The surface we are looking at belongs to adenylate kinase from Tropheryma whipplei. It is built from helices and loops, and it mixes hydrophobic side chains and exposed backbone with charged residues, many of them arginines. Across it lies a minibinder of 94 residues.

Here is the target: MRAIMVGPPGSGKGTQCGLIQSRLGISVIATGDVFRERMKTDMALRDIVSSGGYVSDSTTNRIVEDCLDKEDVSSGFVLDGYPRTLQQLDFLEGFLKRRALTLDAVFSLEVATDLLIERLRARSKESGRTDDRDSVIARRLEIYTEMTLPIIDACEEKGLLHRIDASKGIEEVFQSIKDVFDRVTI

And here is the starting binder: MRVALSVYQPDIPFIEFESENSEELTEEDLEELEEFKEFLKEEGKKKGKKVVILFYVGDDDEFVEASYDGEPPEELQEKLKKILKLLPEMRFGQ

Predicted complex (target, then binder):
């Protein structure tokens, strides 16, 4: 099973990816961790990111490809945090096609915005004014939605999208994901 | 005191820098943070979608936003480097 995990901050994406790895034995590639590790030795990349510079699709694709080349991609994986653009999605599909493989599923963790705000507010180390903090959190979620929508639409058009109700408990959410894994991998 | 900087780019994982420990910040550091806030507020009159910067300092939820359709100006990138030396915690896609 080769899959993408998509979900906003506060959706429980990291928790579910951890369960997928520990319970299903499927490799999870958290691209944030890949970038963080790469920047320890790639100072040019570190300088771009640390200056708010623009990182191109080609740079991101190369870093992810290097990571995937070290994996047994035929055995399955879950990507977390990539692709983030249509060009990156096309690149990933091309990478798999060259190896006679396909992308099998895209999981979109769905949570109502008010619940996401509540979860993100609870994670704050310092209490601010509720109205002001809610507006910042709401703006972050709005930006996430705008950046993610093209990927979601493309995956839905390809018949790869599985919307998961992530407002439920951790075990119930995991069972919903596992049910899709069982159907797709037969 | 809370200081937070978020940089969003569609081509890389979501990046967030945060510091909530003001005991390490000097009066000169706080002045630099306020100067950056004012600079970014003026930049926020421009609009773009590919790079979005949110910045706030203090307990007030007054944030400033600037956004760009590509590479931010060199002056902004130089100022970001200075601010990031004061915000050592970096998070991705979280």
């Amino acid at each position: 099973m080769r899959a993408i995990m998509v979900g906003p901050p506060g959706s429980g994406k990291g928790t579910q990816c951890g369960l997928i790895q520990s319970r299903l034995g499927i490799s999870v590639i958290a691209t944030g961790d890949v970038f963080r590790e790469r920047m320890k030795t790639d100072m040019a990349l570190r300088d771009i990111v640390s200056s708010g510079g623009y990182v191109s699709d080609s740079t991101t694709n190369r870093i992810v490809e290097d990571c995937l080349d070290k994996e047994d991609v035929s055995s399955g994986f879950v990507l977390d945090g990539y692709p983030r653009t249509l060009q990156q999605l096309d690149f990933l599909e091309g990478f798999l096609k060259r190896r006679a493989l396909t992308l099998d599923a895209v999981f979109s963790l769905e949570v109502a915005t008010d619940l996401l705000i509540e979860r993100l507010r609870a994670r704050s180390k310092e209490s601010g004014r509720t109205d002001d903090r809610d507006s910042v959190i709401a703006r972050r979620l709005e930006i996430y939605t705008e950046m993610t929508l093209p990927i979601i639409d493309a995956c839905e058009e390809k018949g790869l999208l599985h919307r998961i109700d992530a407002s439920k408990g951790i075990e119930e959410v995991f069972q919903s994901i596992k049910d899709v894994f069982d159907r797709v991998t037969i | 005191m809370r200081v937070a900087l978020s940089v969003y780019q569609p081509d890389i994982p979501f990046i967030e820098f945060e510091s909530e420990n003001s005991e390490e910040l000097t009066e000169e550091d706080l002045e630099e943070l306020e100067e950056f806030k004012e600079f970014l507020k003026e930049e926020g009159k421009k609009k773009g979608k590919k790079v979005v910067i949110l910045f706030y300092v203090g307990d007030d939820d007054e944030f400033v936003e600037a956004s760009y359709d590509g590479e931010p100006p060199e002056e902004l990138q130089e100022k970001l480097k200075k601010i990031l030396k004061l915000l050592p915690e970096m998070r991705f896609g979280q």

Each candidate makes one swap in the template, by which I mean the best design so far. Every effect I describe comes from assessing the interface of a computed structure, so neither structures nor outcomes are measured.

We begin with L80P, and the sequence containing it is predicted to bind the target more loosely. In the template, L80 sits in the binder's second helix and rests against target S51. With proline there, the binder cannot be placed reliably. Proline lacks the backbone NH that a helix needs for hydrogen bonding, so a disturbed helix is a plausible cause. We keep the leucine.

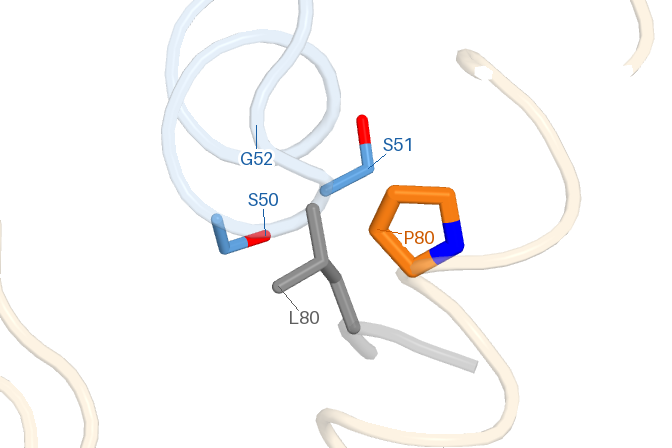
L80P is shown with the old side chain in gray, the new one in orange, and target S50, S51 and G52 in blue. These views use one predicted model apiece and draw its polar contacts as dashes; only those that persist from model to model count as bonds in the text.

As a variant of the template, P10W is expected to be about equally effective. The proline, in the loop after the binder's first strand, only grazes the target, whereas tryptophan settles against target R84, T85 and M147. However, binder Y8 loses M147, and binder I12 loses its backbone hydrogen bond to R84. Gains and losses may cancel, and the proline stays.

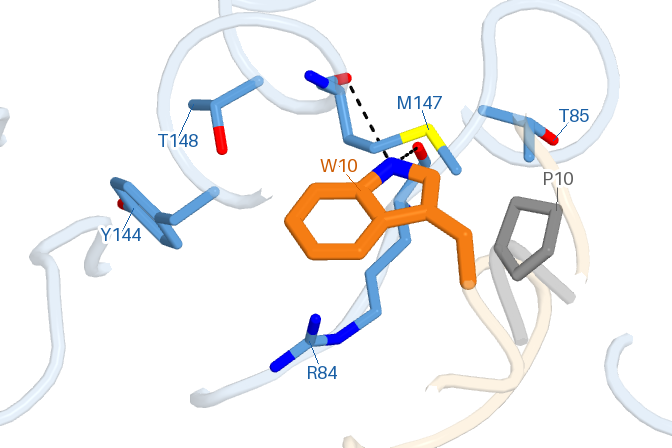
P10W appears with target R84, T85, Y144 and M147.

Y56S, compared with the template, produces roughly equivalent predicted binding. The tyrosine, on the binder's third strand, leans on V136 in a target helix, and the much smaller serine makes no lasting contact. That suggests the ring contributes little overall. The template is unchanged.

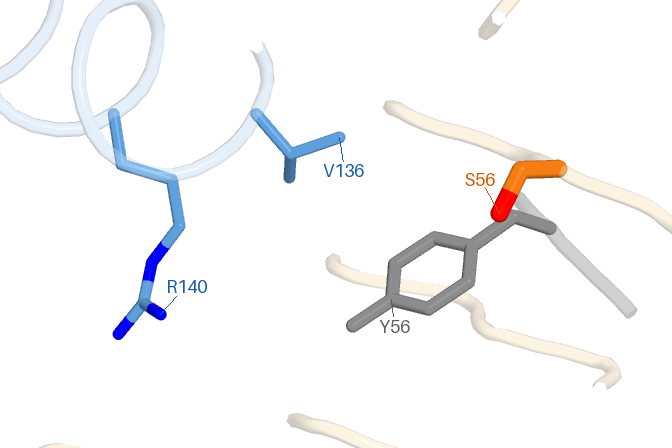
Y56S is drawn with target V136 and R140.

Computed binding by the I15D candidate trails that of the template. The isoleucine, on the binder's second strand, meets target V49, one hydrophobic side chain against another. With aspartate, no dependable arrangement of the complex emerges. A charge that prefers water is probably a poor neighbor for that valine, and we retain I15.

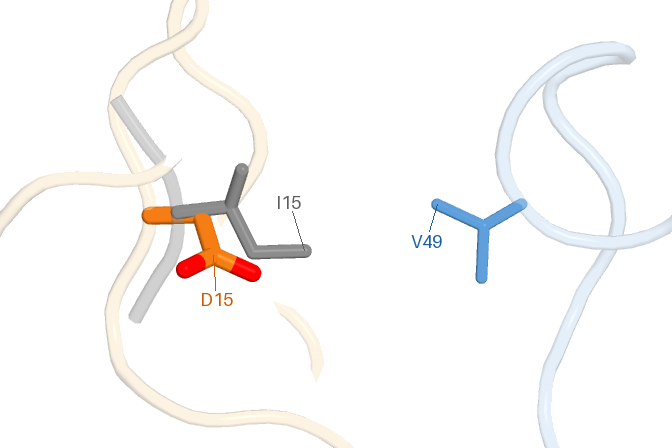
I15D is seen beside target V49.

The R2D candidate is predicted to engage the target far less strongly than the template does. Binder R2, in a loop at the start of the chain, lies near target R133, so you might expect a negative charge to turn repulsion into attraction. Instead, the position of the whole binder becomes uncertain. The contacts do not explain this, and the arginine remains.

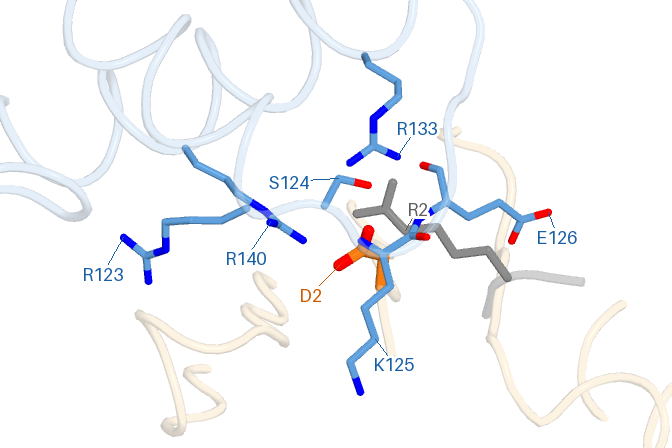
R2D is laid onto the earlier design's pose, with target residues including R123, E126, R133 and R140.

The sequence containing D59N binds with essentially unchanged tightness in the model. Neither aspartate nor asparagine holds a steady target contact from this binder loop. The two are similar in size and shape, so the negative charge itself seems dispensable. We stay with the template.

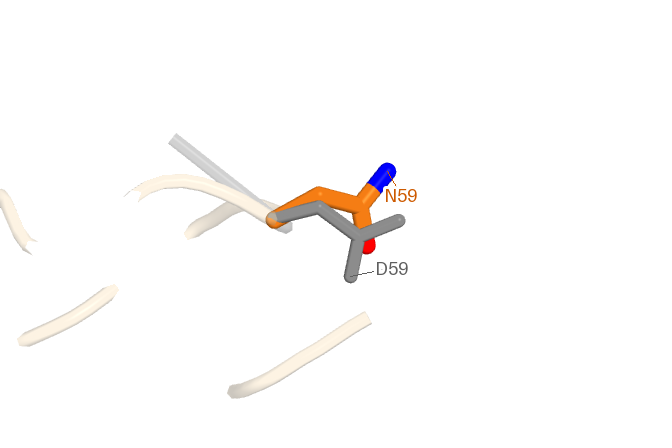
D59N is shown with the old binder laid onto the new pose and no target residue near enough to draw.

As a variant of the template, Q9F is a weaker predicted binder. From its loop, the glutamine hydrogen bonds to the backbone of target G53 and V55. Phenylalanine has no polar group to do that with, and simply lies against target G52. I infer that this stretch of target backbone prefers a hydrogen bonding partner. Q9 is kept.

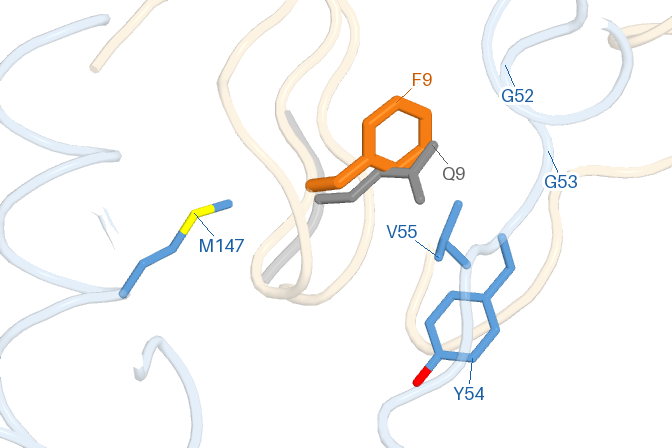
Q9F appears with target G52, G53, Y54 and V55.

Next door, Y8T produces modelled binding about equivalent to the template's. The tyrosine, on the binder's first strand, covers target I143 and M147, and threonine touches the same pair. This hydrophobic patch apparently does not require an aromatic ring. With no clear gain, the swap is left behind.

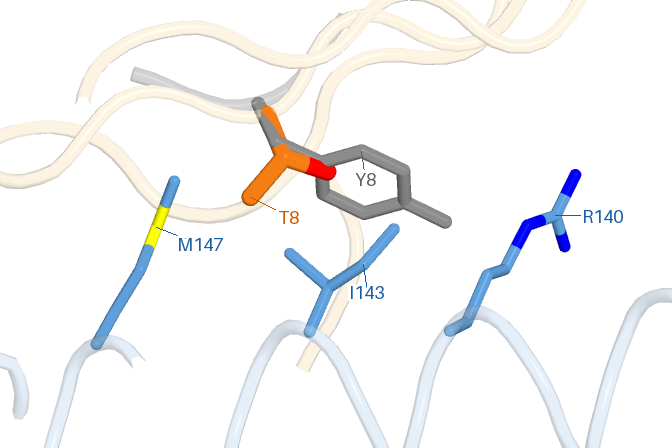
Y8T is drawn with target R140, I143 and M147.

Predicted binding by the D59L candidate falls far behind that of the template. The aspartate has no steady target contact to lose, yet with leucine the binder finds no reliable placement. Since asparagine is tolerated, this binder loop may need a small polar residue to hold its shape, though the contacts cannot tell us. D59 stays.

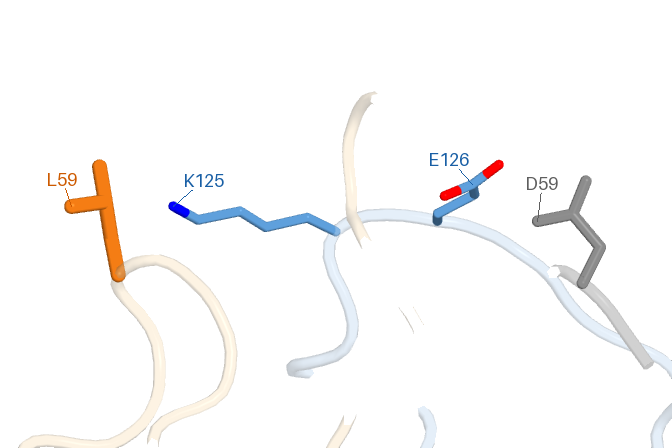
D59L is laid onto the earlier design's pose, with target K125 and E126.

The G93D candidate is expected to engage the target more strongly than the template does. Glycine, in the binder's tail, has no consistent partner, while aspartate forms a salt bridge with target R140. Elsewhere, binder Q9 picks up target Y54 and binder P10 picks up target R84 and T85, although the binder's second helix loses some contact with target S50 and S51. The charge pair is the likeliest reason, perhaps helped by those loop contacts. This candidate becomes the template.

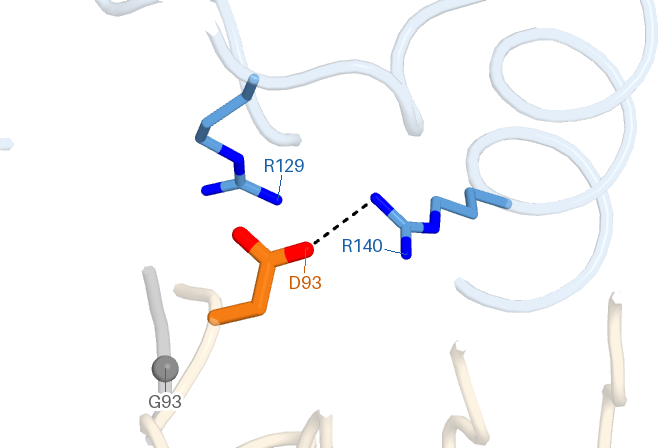
G93D is shown with target R129 and R140, the old binder laid onto the new pose.

The sequence that adds Y56Q is predicted to bind the target more tightly. In the present template, the tyrosine only brushes target R133. Glutamine sits against target V136, while binder L54 loses target I143. A flexible side chain may fit this spot better than the ring, with more reach than serine. But serine was tried on an earlier template, where losing V136 cost little, so that explanation is tentative. We carry G93D+Y56Q forward.

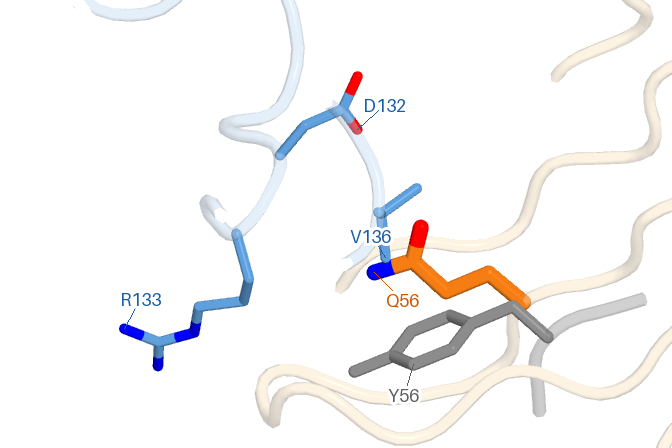
Y56Q appears with target D132, R133 and V136.

As a variant of this template, D11S is a stronger binder in the prediction. The aspartate, in the binder loop that also holds Q9, touches target V55 but sits near the like charge of target D57. Serine rests against D57, hydrogen bonds to the backbone of V55, and preserves the backbone hydrogen bonds to target T60 and Q88. Relief of repulsion and the added bond may both contribute. The template is now G93D+Y56Q+D11S.

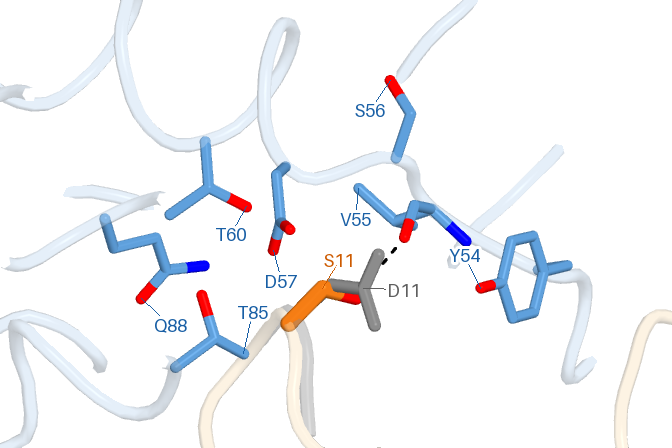
D11S is seen among target V55, D57, T60 and Q88.

E71Q, set against the template, produces much the same computed binding. The glutamate, in a binder loop, lies on target Y54. Glutamine keeps that contact, adds target G53 and hydrogen bonds to the backbone of Y54. Among other shifts, though, binder R2 loses a salt bridge with target D132, which may offset the gain. We keep E71.

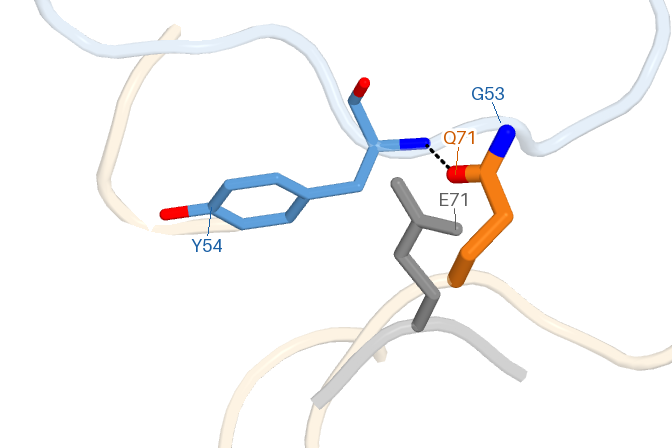
E71Q is drawn beside target G53 and Y54.

Modelled binding by the Q94N candidate resembles that of the template. Glutamine, the binder's last residue, touches target G32 and bonds through its backbone to target K13. The shorter asparagine hydrogen bonds to target D80 and the backbone of G32, and its own backbone bonds to target R84. The tail seems to have comparable ways of settling into this polar region, and Q94 stays.

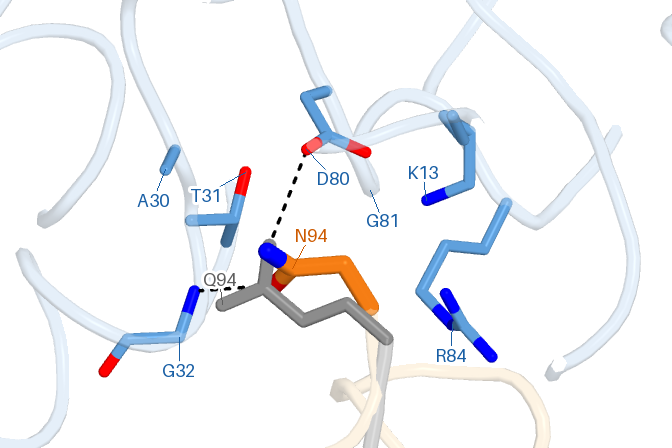
Q94N appears with target K13, G32, D80 and R84.

The L54V candidate is predicted to engage the target about as strongly as the template does. Leucine, on the binder's third strand, presses against target R139, whereas the shorter valine just skims target I143. Binder E71 and Q77 gain hydrogen bonds to the target, so the leucine contact may be either minor or compensated. The template holds.

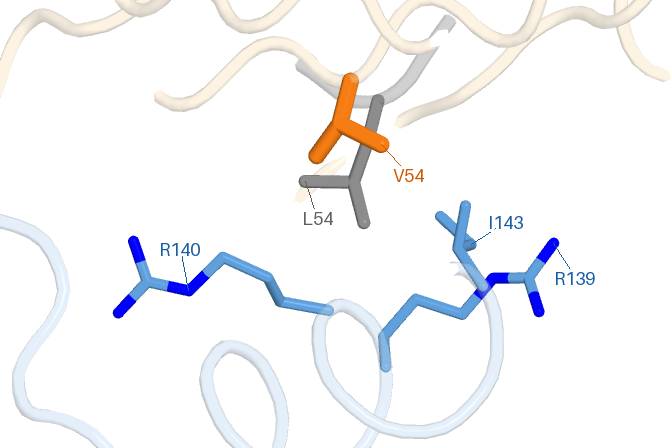
L54V is shown with target R139, R140 and I143.

The sequence containing F17I is expected to bind the target more loosely. From the binder's second strand, the phenylalanine reaches target S50 and G52, while isoleucine has no stable contact. Both are hydrophobic, so the difference probably lies in the reach and flat shape of the ring. We retain F17.

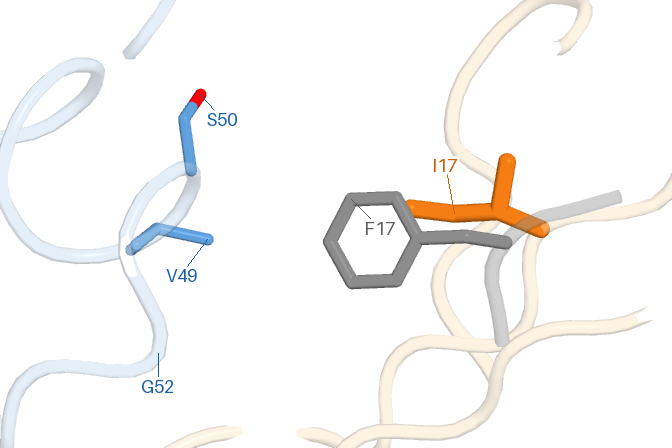
F17I is drawn with target V49, S50 and G52.

As a variant of the template, F17Y is about equally effective in the model. Tyrosine trades the phenylalanine's contacts with target S50 and G52 for a hydrogen bond to the backbone of target V49. Both aromatic residues reach the target where isoleucine does not, which supports the idea that reach matters here. Phenylalanine stays.

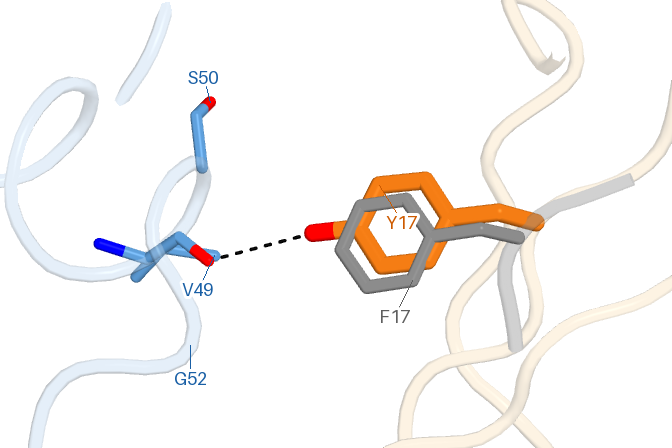
F17Y is seen with target V49, S50 and G52.

D60N, compared with the template, produces about equivalent predicted binding. In this binder loop, aspartate and asparagine alike make only glancing contact with target R133. There seems to be no firm charge pair to lose, and the swap is not carried forward.

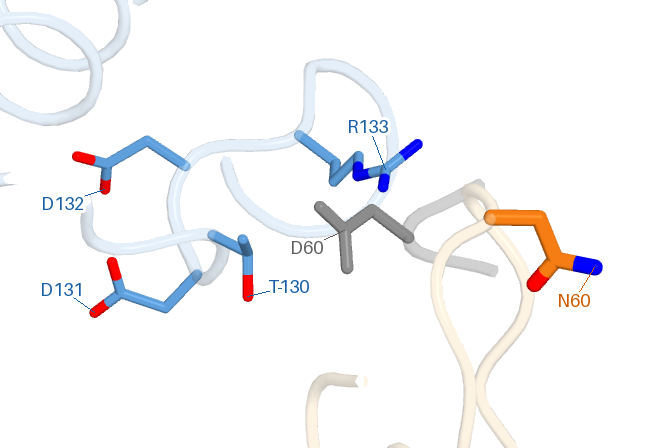
D60N appears with target T130, D131, D132 and R133.

The best design of the series is therefore D11S+Y56Q+G93D. Its predicted binding is far better than that of the starting binder, and its interface is modelled with confidence.

Here is its sequence: MRVALSVYQPSIPFIEFESENSEELTEEDLEELEEFKEFLKEEGKKKGKKVVILFQVGDDDEFVEASYDGEPPEELQEKLKKILKLLPEMRFDQ

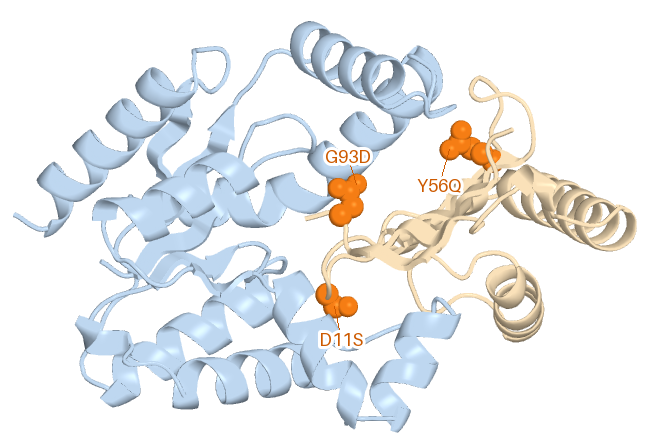
The whole complex shows the target in pale blue and the binder in pale orange, with the side chains of D11S+Y56Q+G93D as orange spheres.

So what does this target want from a binder? Along target G53 to D57, the predictions favor neutral side chains that hydrogen bond to backbone, namely glutamine at binder position 9 and serine at 11. They favor aspartate at binder position 93, which pairs with target R140 when introduced, although that bridge is not a steady feature of the final model. At binder position 56 they favor glutamine, lying against target V136. Toward target V49 to G52, they favor a hydrophobic residue at binder position 15 and an aromatic one at 17.

The final model also rests on positions that no swap tests. Binder I12, P13 and F92 gather around target F35, and binder E16, E18 and E65 form salt bridges with target R140, R129 and R139, respectively. Binder positions 8, 10, 54, 60, 71 and 94 each tolerate the one alternative tried, even when their contacts change.

The predictions argue against proline in the binder's helix at 80, aspartate at 11 or 15, phenylalanine at 9 and isoleucine at 17. They argue most strongly against reversing the charge of binder R2 or putting leucine in place of the small polar residue at 59, two costs you would not foresee from the target contacts alone.